Designing a minibinder against a DUF7668 domain-containing protein

An arginine just short of the target's C-terminus marks this binding site, a positive charge lying close to aspartates and a tryptophan on the strands. The target is a DUF7668 domain-containing protein from Propionibacterium acidifaciens, and the binder is a helical protein of 68 residues. Every structure and every shift in binding described here comes from computation, and none has been checked by experiment.

Target sequence: MIRNENLPSSLVSSIQRIIDLIVEHNWAELSKDAPNSRVQWADMERELNSYGEDYATLPDDFIEKTHFGRLTSGGYWIDCPLWVVGHKTSDLEVQMEAFQKDSDAKWDIQIDDIRVP

Starting binder: MIKFKSERDEVKYEPSKEFVKLFEKLKKEGKNDKKVRKKARHVLKSNKNREVPEHYKRLLKEIKKLLK

The predicted pose of the binder on its target:
């Protein structure tokens, strides 16, 4: 099987930053970096606290467990599991959409939900 | 959780491969596998207050029934 599709490296970097802010409960920075998100930060915090896990920053190979696809509007949808200590994914998943600004390699990320799918 | 509509909402609630695997494991292994039962409880807990499609509601109901 040949895999022909990868996320742009700039998007991978942006996802890393967003997830790291989520696991740090840094809602102030998330309000700046993902201002158009569809989820309330209080709901995110409640979900993060619901399962007794200590979530970690993303490992370098996190994309291997991430699901994504193209939006007809020109961006990506991205479903990224949170990770825990020991290089393992958890049951909890952050669901996002990403849209590229012009050619400056910046991505507008919109968090849609955090849930166990 | 509060949402407004987006294009991805059409994709979000198709049964995932992980969900299908979980469901089949519950049917096959019954109540004996603690890890599978724990994940099933997390699925139910996470989705109970969400607006989900009717087909997803039916799957959640079946999981709830299997856990009893």
């Amino acid at each position: 099987m040949i895999r022909n599709e990868n996320l742009p490296s700039s998007l991978v970097s942006s996802i890393q930053r967003i997830i790291d802010l989520i696991v740090e409960h840094n809602w102030a920075e998330l309000s700046k970096d993902a201002p158009n998100s569809r989820v309330q930060w209080a709901d995110m915090e409640r979900e993060l606290n619901s399962y007794g896990e200590d979530y970690a920053t993303l490992p370098d190979d996190f994309i291997e467990k991430t699901h994504f696809g193209r939006l007809t509007s020109g961006g990506y949808w991205i479903d990224c599991p949170l990770w825990v200590v020991g290089h393992k994914t958890s049951d909890l998943e952050v669901q996002m959409e990403a849209f590229q600004k012009d050619s400056d390699a910046k991505w507008d990320i919109q968090i849609d939900d955090i849930r166990v799918p | 959780m509060i949402k407004f509509k987006s294009e991805r909402d059409e994709v979000k609630y198709e049964p995932s491969k992980e969900f299908v695997k979980l469901f089949e494991k519950l049917k096959k292994e019954g109540k004996n596998d603690k890890k599978v039962r724990k994940k099933a409880r997390h699925v139910l807990k996470s989705n109970k207050n969400r607006e989900v499609p009717e087909h997803y509601k039916r799957l959640l109901k079946e999981i709830k029934k299997l856990l009893k």

Substitutions always refer to the binder. Three-letter names, such as that arginine, Arg115, belong to the target unless marked as the binder's.

Candidate 1 changes valine 11 to phenylalanine in helix 1, and histidine 42 to arginine and valine 43 to isoleucine in helix 2. Valine 11 has no steady contact, the histidine hydrogen-bonds to Asp91 and rests on Tyr51 and Val116, and valine 43 touches Val116. The combination ranks better and becomes the running best. The phenylalanine reaches Trp77, the isoleucine grazes Val116 and Pro117, and the arginine forms salt bridges with Glu53 and Asp91. A long cation plausibly suits that acidic patch, though its share of the gain is unknown.

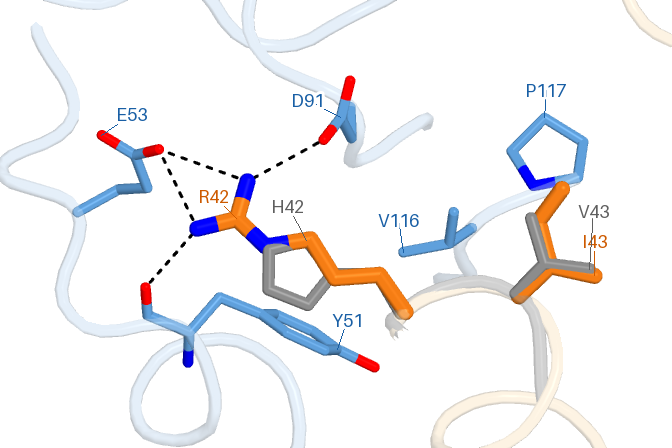
Histidine 42 to arginine and valine 43 to isoleucine near Tyr51, Glu53, Asp91 and Val116, with old side chains gray, new ones orange and target residues blue. Throughout, dashed lines are the polar contacts of just the one model drawn; the discussion ignores those that don't recur across predictions.

Candidate 2 takes glutamate 7 to tyrosine, arginine 42 to tyrosine and arginine 50 to glycine. The glutamate hydrogen-bonds to Thr72, arginine 42 pairs with Glu53 and Asp91, and arginine 50, in a loop, pairs with Asp113. Predicted affinity falls sharply, and no reliable pose emerges. Removing both positive charges from their acidic partners is a likely cause.

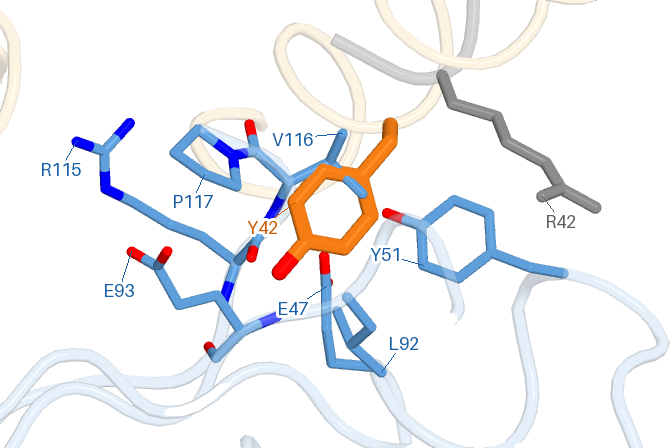
Arginine 42 to tyrosine near Tyr51, Glu93 and Val116.

Candidate 3 changes serine 46 to glutamine, asparagine 47 to tryptophan and arginine 50 to valine. The serine hydrogen-bonds to Glu47, the asparagine to Arg115, and both to the Val116 backbone, while the arginine engages Asp113 and the Ile114 backbone. This ranks far worse, with no dependable placement of the binder. The end of helix 2 probably needs compact polar groups to meet the target's backbone.

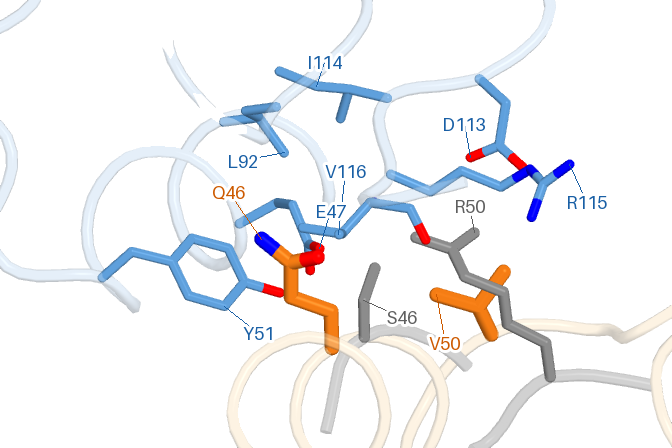
Serine 46 to glutamine and arginine 50 to valine near Glu47, Asp113 and Val116.

Candidate 4 alters helix 1: lysine 12 to glutamine, serine 16 to leucine, lysine 21 to asparagine and glutamate 24 to arginine. Only the lysine at 12 has steady contacts, pairing with Asp113 but lying near the like charge of Arg115. The set is expected to help and is carried forward. The glutamine hydrogen-bonds to Asp79 and Arg115, the leucine brushes Pro117, and the other two stay clear. A neutral amide both donates and accepts hydrogen bonds, which may suit these oppositely charged neighbours.

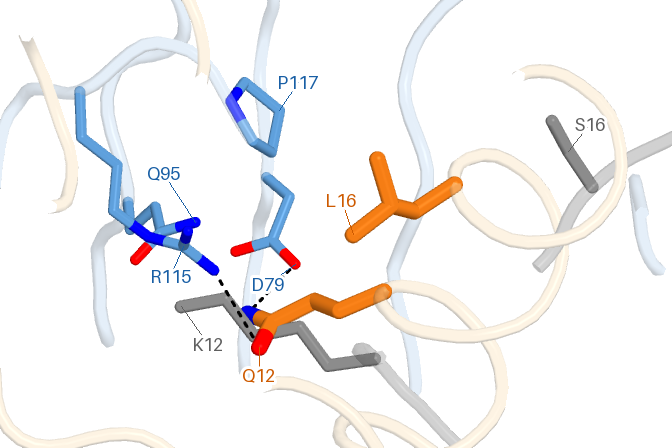
Lysine 12 to glutamine and serine 16 to leucine near Asp79, Arg115 and Pro117.

Candidate 5 pairs phenylalanine 11 to leucine with tyrosine 56 to methionine, in helix 3. The phenylalanine now lies against Met1, His67 and Trp77, while the tyrosine hydrogen-bonds to Arg115 and touches Pro117. The predicted result is a large fall in affinity. The leucine retains only Trp77, and the methionine scarcely reaches Arg115. Losing the tyrosine's hydrogen bond may matter, but the two effects cannot be separated.

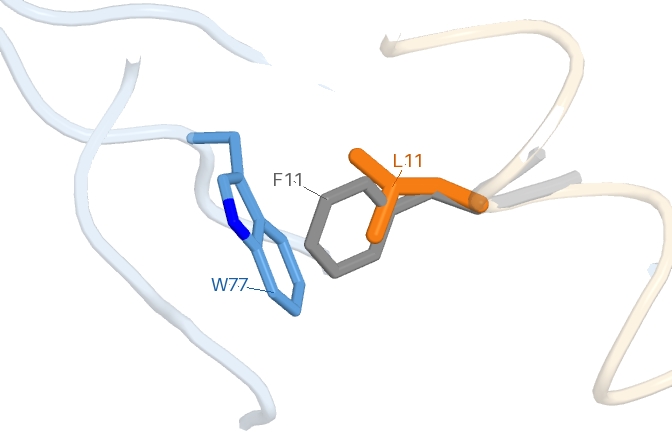
Phenylalanine 11 to leucine beside Trp77.

Candidate 6 changes arginine 8 to leucine and phenylalanine 11 to tryptophan. The arginine, in helix 1, rests on Trp77 and forms salt bridges with Asp79, Glu97 and Asp112, and the phenylalanine also sits on Trp77. It ranks much worse. The binder adopts a different pose, with both new residues against His67. Leucine offers the acidic cluster no charge, which could release the helix.

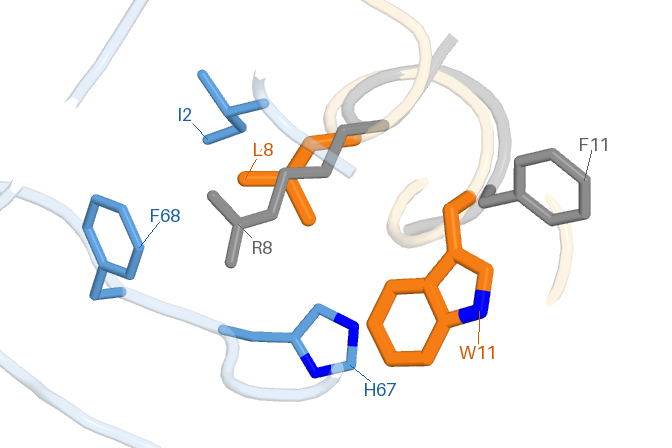
Arginine 8 to leucine and phenylalanine 11 to tryptophan near Ile2, His67 and Phe68.

Candidate 7 takes serine 6 to aspartate, in the opening loop, and proline 15 to glutamate, in helix 1. Neither old residue touches the target steadily. Predicted affinity rises, and this becomes the running best. The new residues make no steady contact either, so contacts explain little. Removing a proline may stabilise the helix.

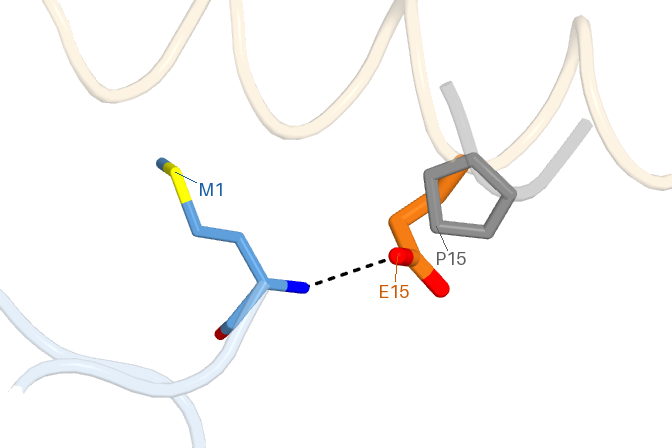
Proline 15 to glutamate, shown with Met1.

Candidate 8 changes glutamate 7 to threonine, arginine 8 to tyrosine and phenylalanine 11 to tyrosine. All three old residues touch Trp77, and the arginine also holds the acidic cluster. These substitutions are expected to hurt. The threonine hydrogen-bonds to Trp77, tyrosine 8 to Gln95 and tyrosine 11 to His67, but these bonds apparently fail to replace the arginine's salt bridges.

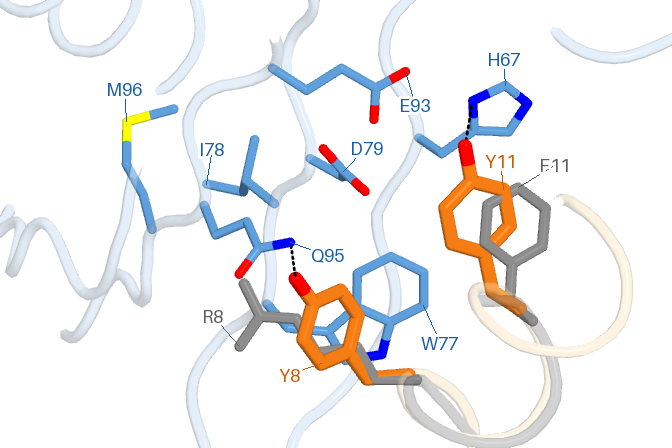
Arginine 8 to tyrosine and phenylalanine 11 to tyrosine near His67, Trp77, Asp79 and Gln95.

Candidate 9 combines glutamate 7 to serine, glutamine 12 to tyrosine, arginine 50 to glutamine and tyrosine 56 to valine. The glutamate touches Trp77, the other three all contact Arg115, and the arginine also pairs with Asp113. Predicted affinity drops steeply. The serine hydrogen-bonds to Trp77 and glutamine 50 to Asp113, while positions 12 and 56 lose steady contact. Dismantling the network around Arg115 is the likely cost.

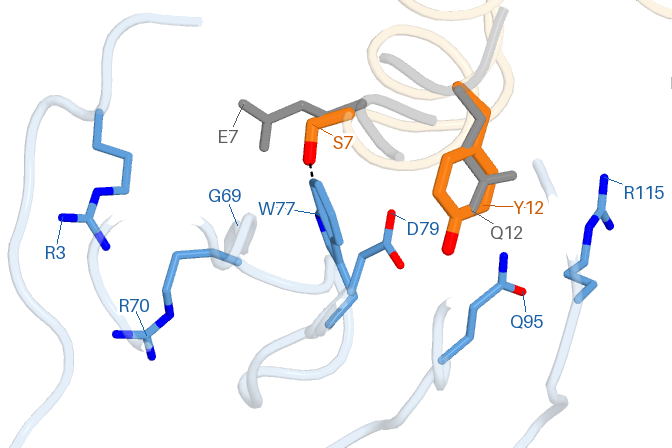
Glutamine 12 to tyrosine and glutamate 7 to serine near Trp77, Asp79 and Arg115.

Candidate 10 changes glutamate 7 to leucine, arginine 8 to lysine, phenylalanine 11 to tryptophan and isoleucine 43 to valine. The first three meet Trp77, the arginine also binds the acidic cluster, and the isoleucine touches Val116. The design ranks far worse and has no trustworthy pose. Lysine keeps the charge but lacks arginine's broad hydrogen-bonding group, one possible cause among several.

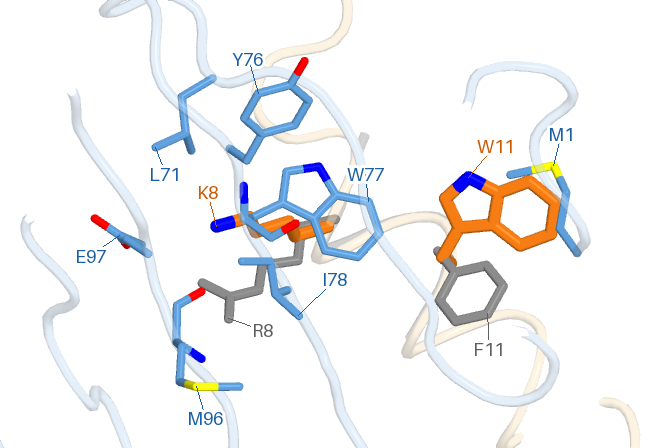
Arginine 8 to lysine and phenylalanine 11 to tryptophan near Met1, Trp77 and Glu97.

Candidate 11 takes glutamate 7 to glutamine and arginine 8 to leucine. Both old residues lie on Trp77, with the arginine reaching Asp79, Glu97 and Asp112. The pair is expected to hurt badly, and the binder's position becomes uncertain. Since the substitution at 7 is conservative, suspicion falls mainly on the lost arginine.

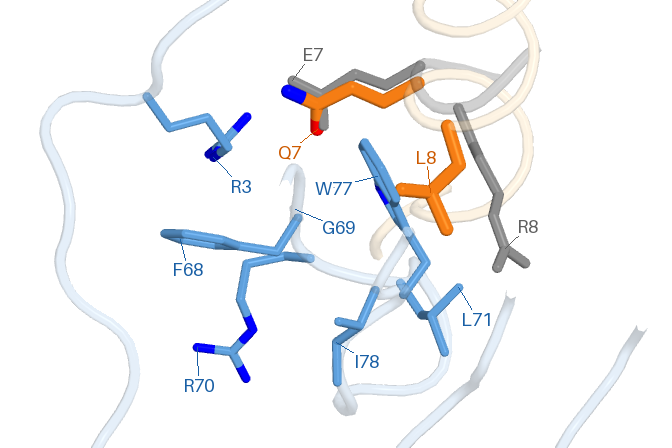
Arginine 8 to leucine and glutamate 7 to glutamine near Arg3, Arg70 and Trp77.

Candidate 12 changes lysine 39 to glutamine and isoleucine 43 to methionine in helix 2, where the old residues touch Asp91 and Val116 respectively. Predicted affinity holds about level, so the running best stays. The glutamine still rests on Asp91, and the methionine covers Val116 and Pro117. The lysine has no salt bridge to lose, which may explain the tolerance.

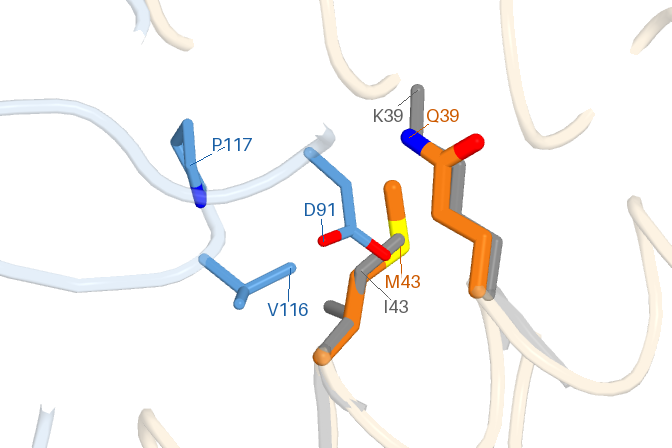
Isoleucine 43 to methionine and lysine 39 to glutamine near Asp91, Val116 and Pro117.

Candidate 13 joins phenylalanine 11 to isoleucine, leucine 16 to asparagine and arginine 42 to isoleucine. The phenylalanine contacts Met1, His67 and Trp77, the leucine skims Pro117, and the arginine pairs with Glu53 and Asp91. It ranks far worse. Isoleucine 11 keeps His67 and Trp77, and the asparagine hydrogen-bonds to the Pro117 backbone. Isoleucine 42 preserves packing but cannot form salt bridges, a probable loss, and binder Tyr56 also lets go of Arg115.

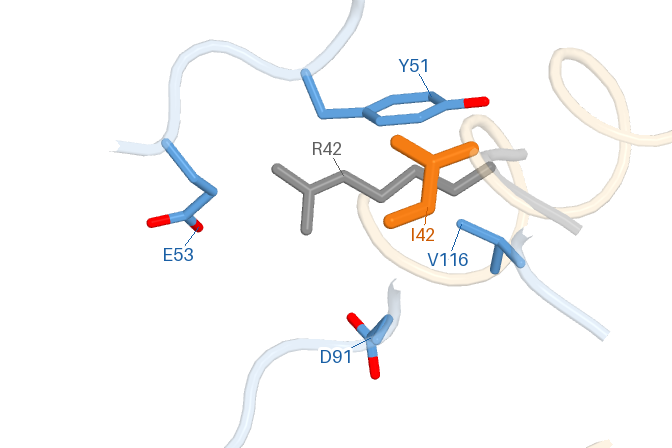
Arginine 42 to isoleucine near Tyr51, Glu53, Asp91 and Val116.

Candidate 14 changes phenylalanine 11 to asparagine, valine 20 to isoleucine and arginine 24 to lysine. Only the phenylalanine touches the target, at Met1, His67 and Trp77. The ranking is essentially unchanged, and the substitutions are not kept. The asparagine still meets His67 and Trp77, and binder Glu15 gains a hydrogen bond to His67. A ring at 11 therefore seems dispensable, pointing to the accompanying substitutions in candidates 5 and 13.

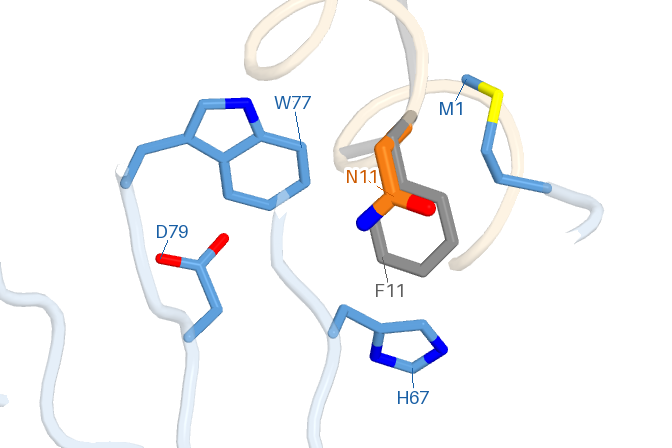
Phenylalanine 11 to asparagine near Met1, His67 and Trp77.

Candidate 15 takes glutamine 12 to asparagine, isoleucine 43 to phenylalanine, serine 46 to methionine and tyrosine 56 to glutamine. The old glutamine and tyrosine hydrogen-bond to Arg115, the isoleucine touches Val116, and the serine bonds to Glu47, Tyr51 and the Val116 backbone. Predicted affinity falls a long way, leaving no credible pose. Added bulk near Val116 and disrupted hydrogen bonds could both contribute.

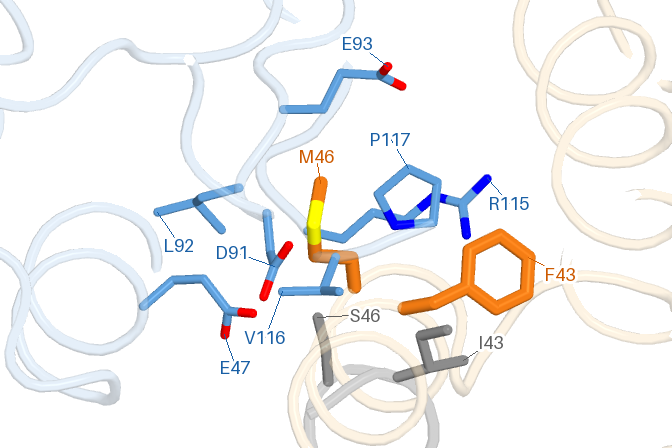
Serine 46 to methionine and isoleucine 43 to phenylalanine near Glu47, Asp91 and Val116.

Candidate 16 changes phenylalanine 11 to leucine, glutamine 12 to methionine, lysine 45 to leucine and tyrosine 56 to phenylalanine. The old phenylalanine sits on Met1, His67 and Trp77, the lysine hydrogen-bonds to the Ser50 backbone, and the glutamine and tyrosine bond to Arg115. This ranks much worse. Leucine 11 keeps His67 and Trp77, but positions 12 and 45 make only glancing contacts and 56 makes no steady one. Nonpolar side chains cannot supply those hydrogen bonds, which likely explains the fall.

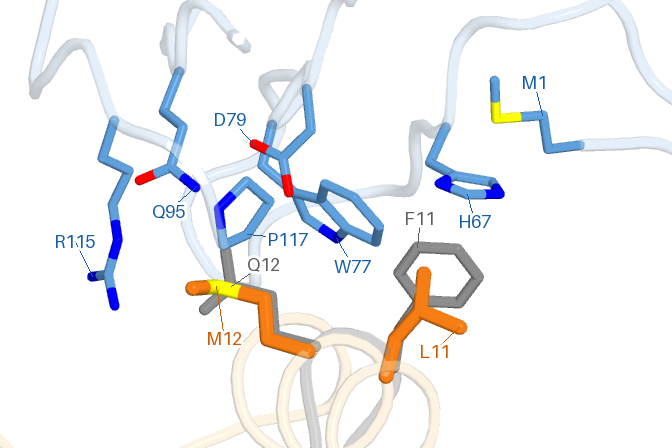
Phenylalanine 11 to leucine and glutamine 12 to methionine near His67, Trp77, Asp79 and Arg115.

The best design overall is candidate 7, which also carries the substitutions of candidates 1 and 4. It ranks far better than the start, and its interface is predicted with confidence.

Final binder: MIKFKDERDEFQYEELKEFVNLFRKLKKEGKNDKKVRKKARRILKSNKNREVPEHYKRLLKEIKKLLK

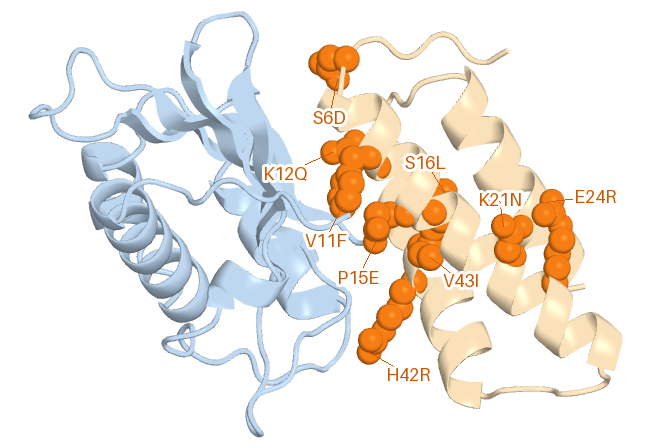
The final complex, with the target pale blue, the binder pale orange and side chains that differ from the start as orange spheres.

The predictions favor arginines facing this target's acidic patches: binder Arg8 for Asp79, Glu97 and Asp112, binder Arg42 for Glu53 and Asp91, and binder Arg50 for Asp113. Around Arg115 and the Val116 backbone, they favor neutral hydrogen-bonding side chains, namely the binder's Gln12, Ser46, Asn47 and Tyr56. Position 11 accepts phenylalanine or asparagine against Trp77, position 39 lysine or glutamine, and position 43 a medium-sized nonpolar residue, while helix 1 may do better without a proline at 15. Since substitutions always come in groups, each preference is an inference. The predictions argue most consistently against replacing the arginines, adding bulk at 46 and 47, or trading the polar partners of Arg115 for nonpolar ones.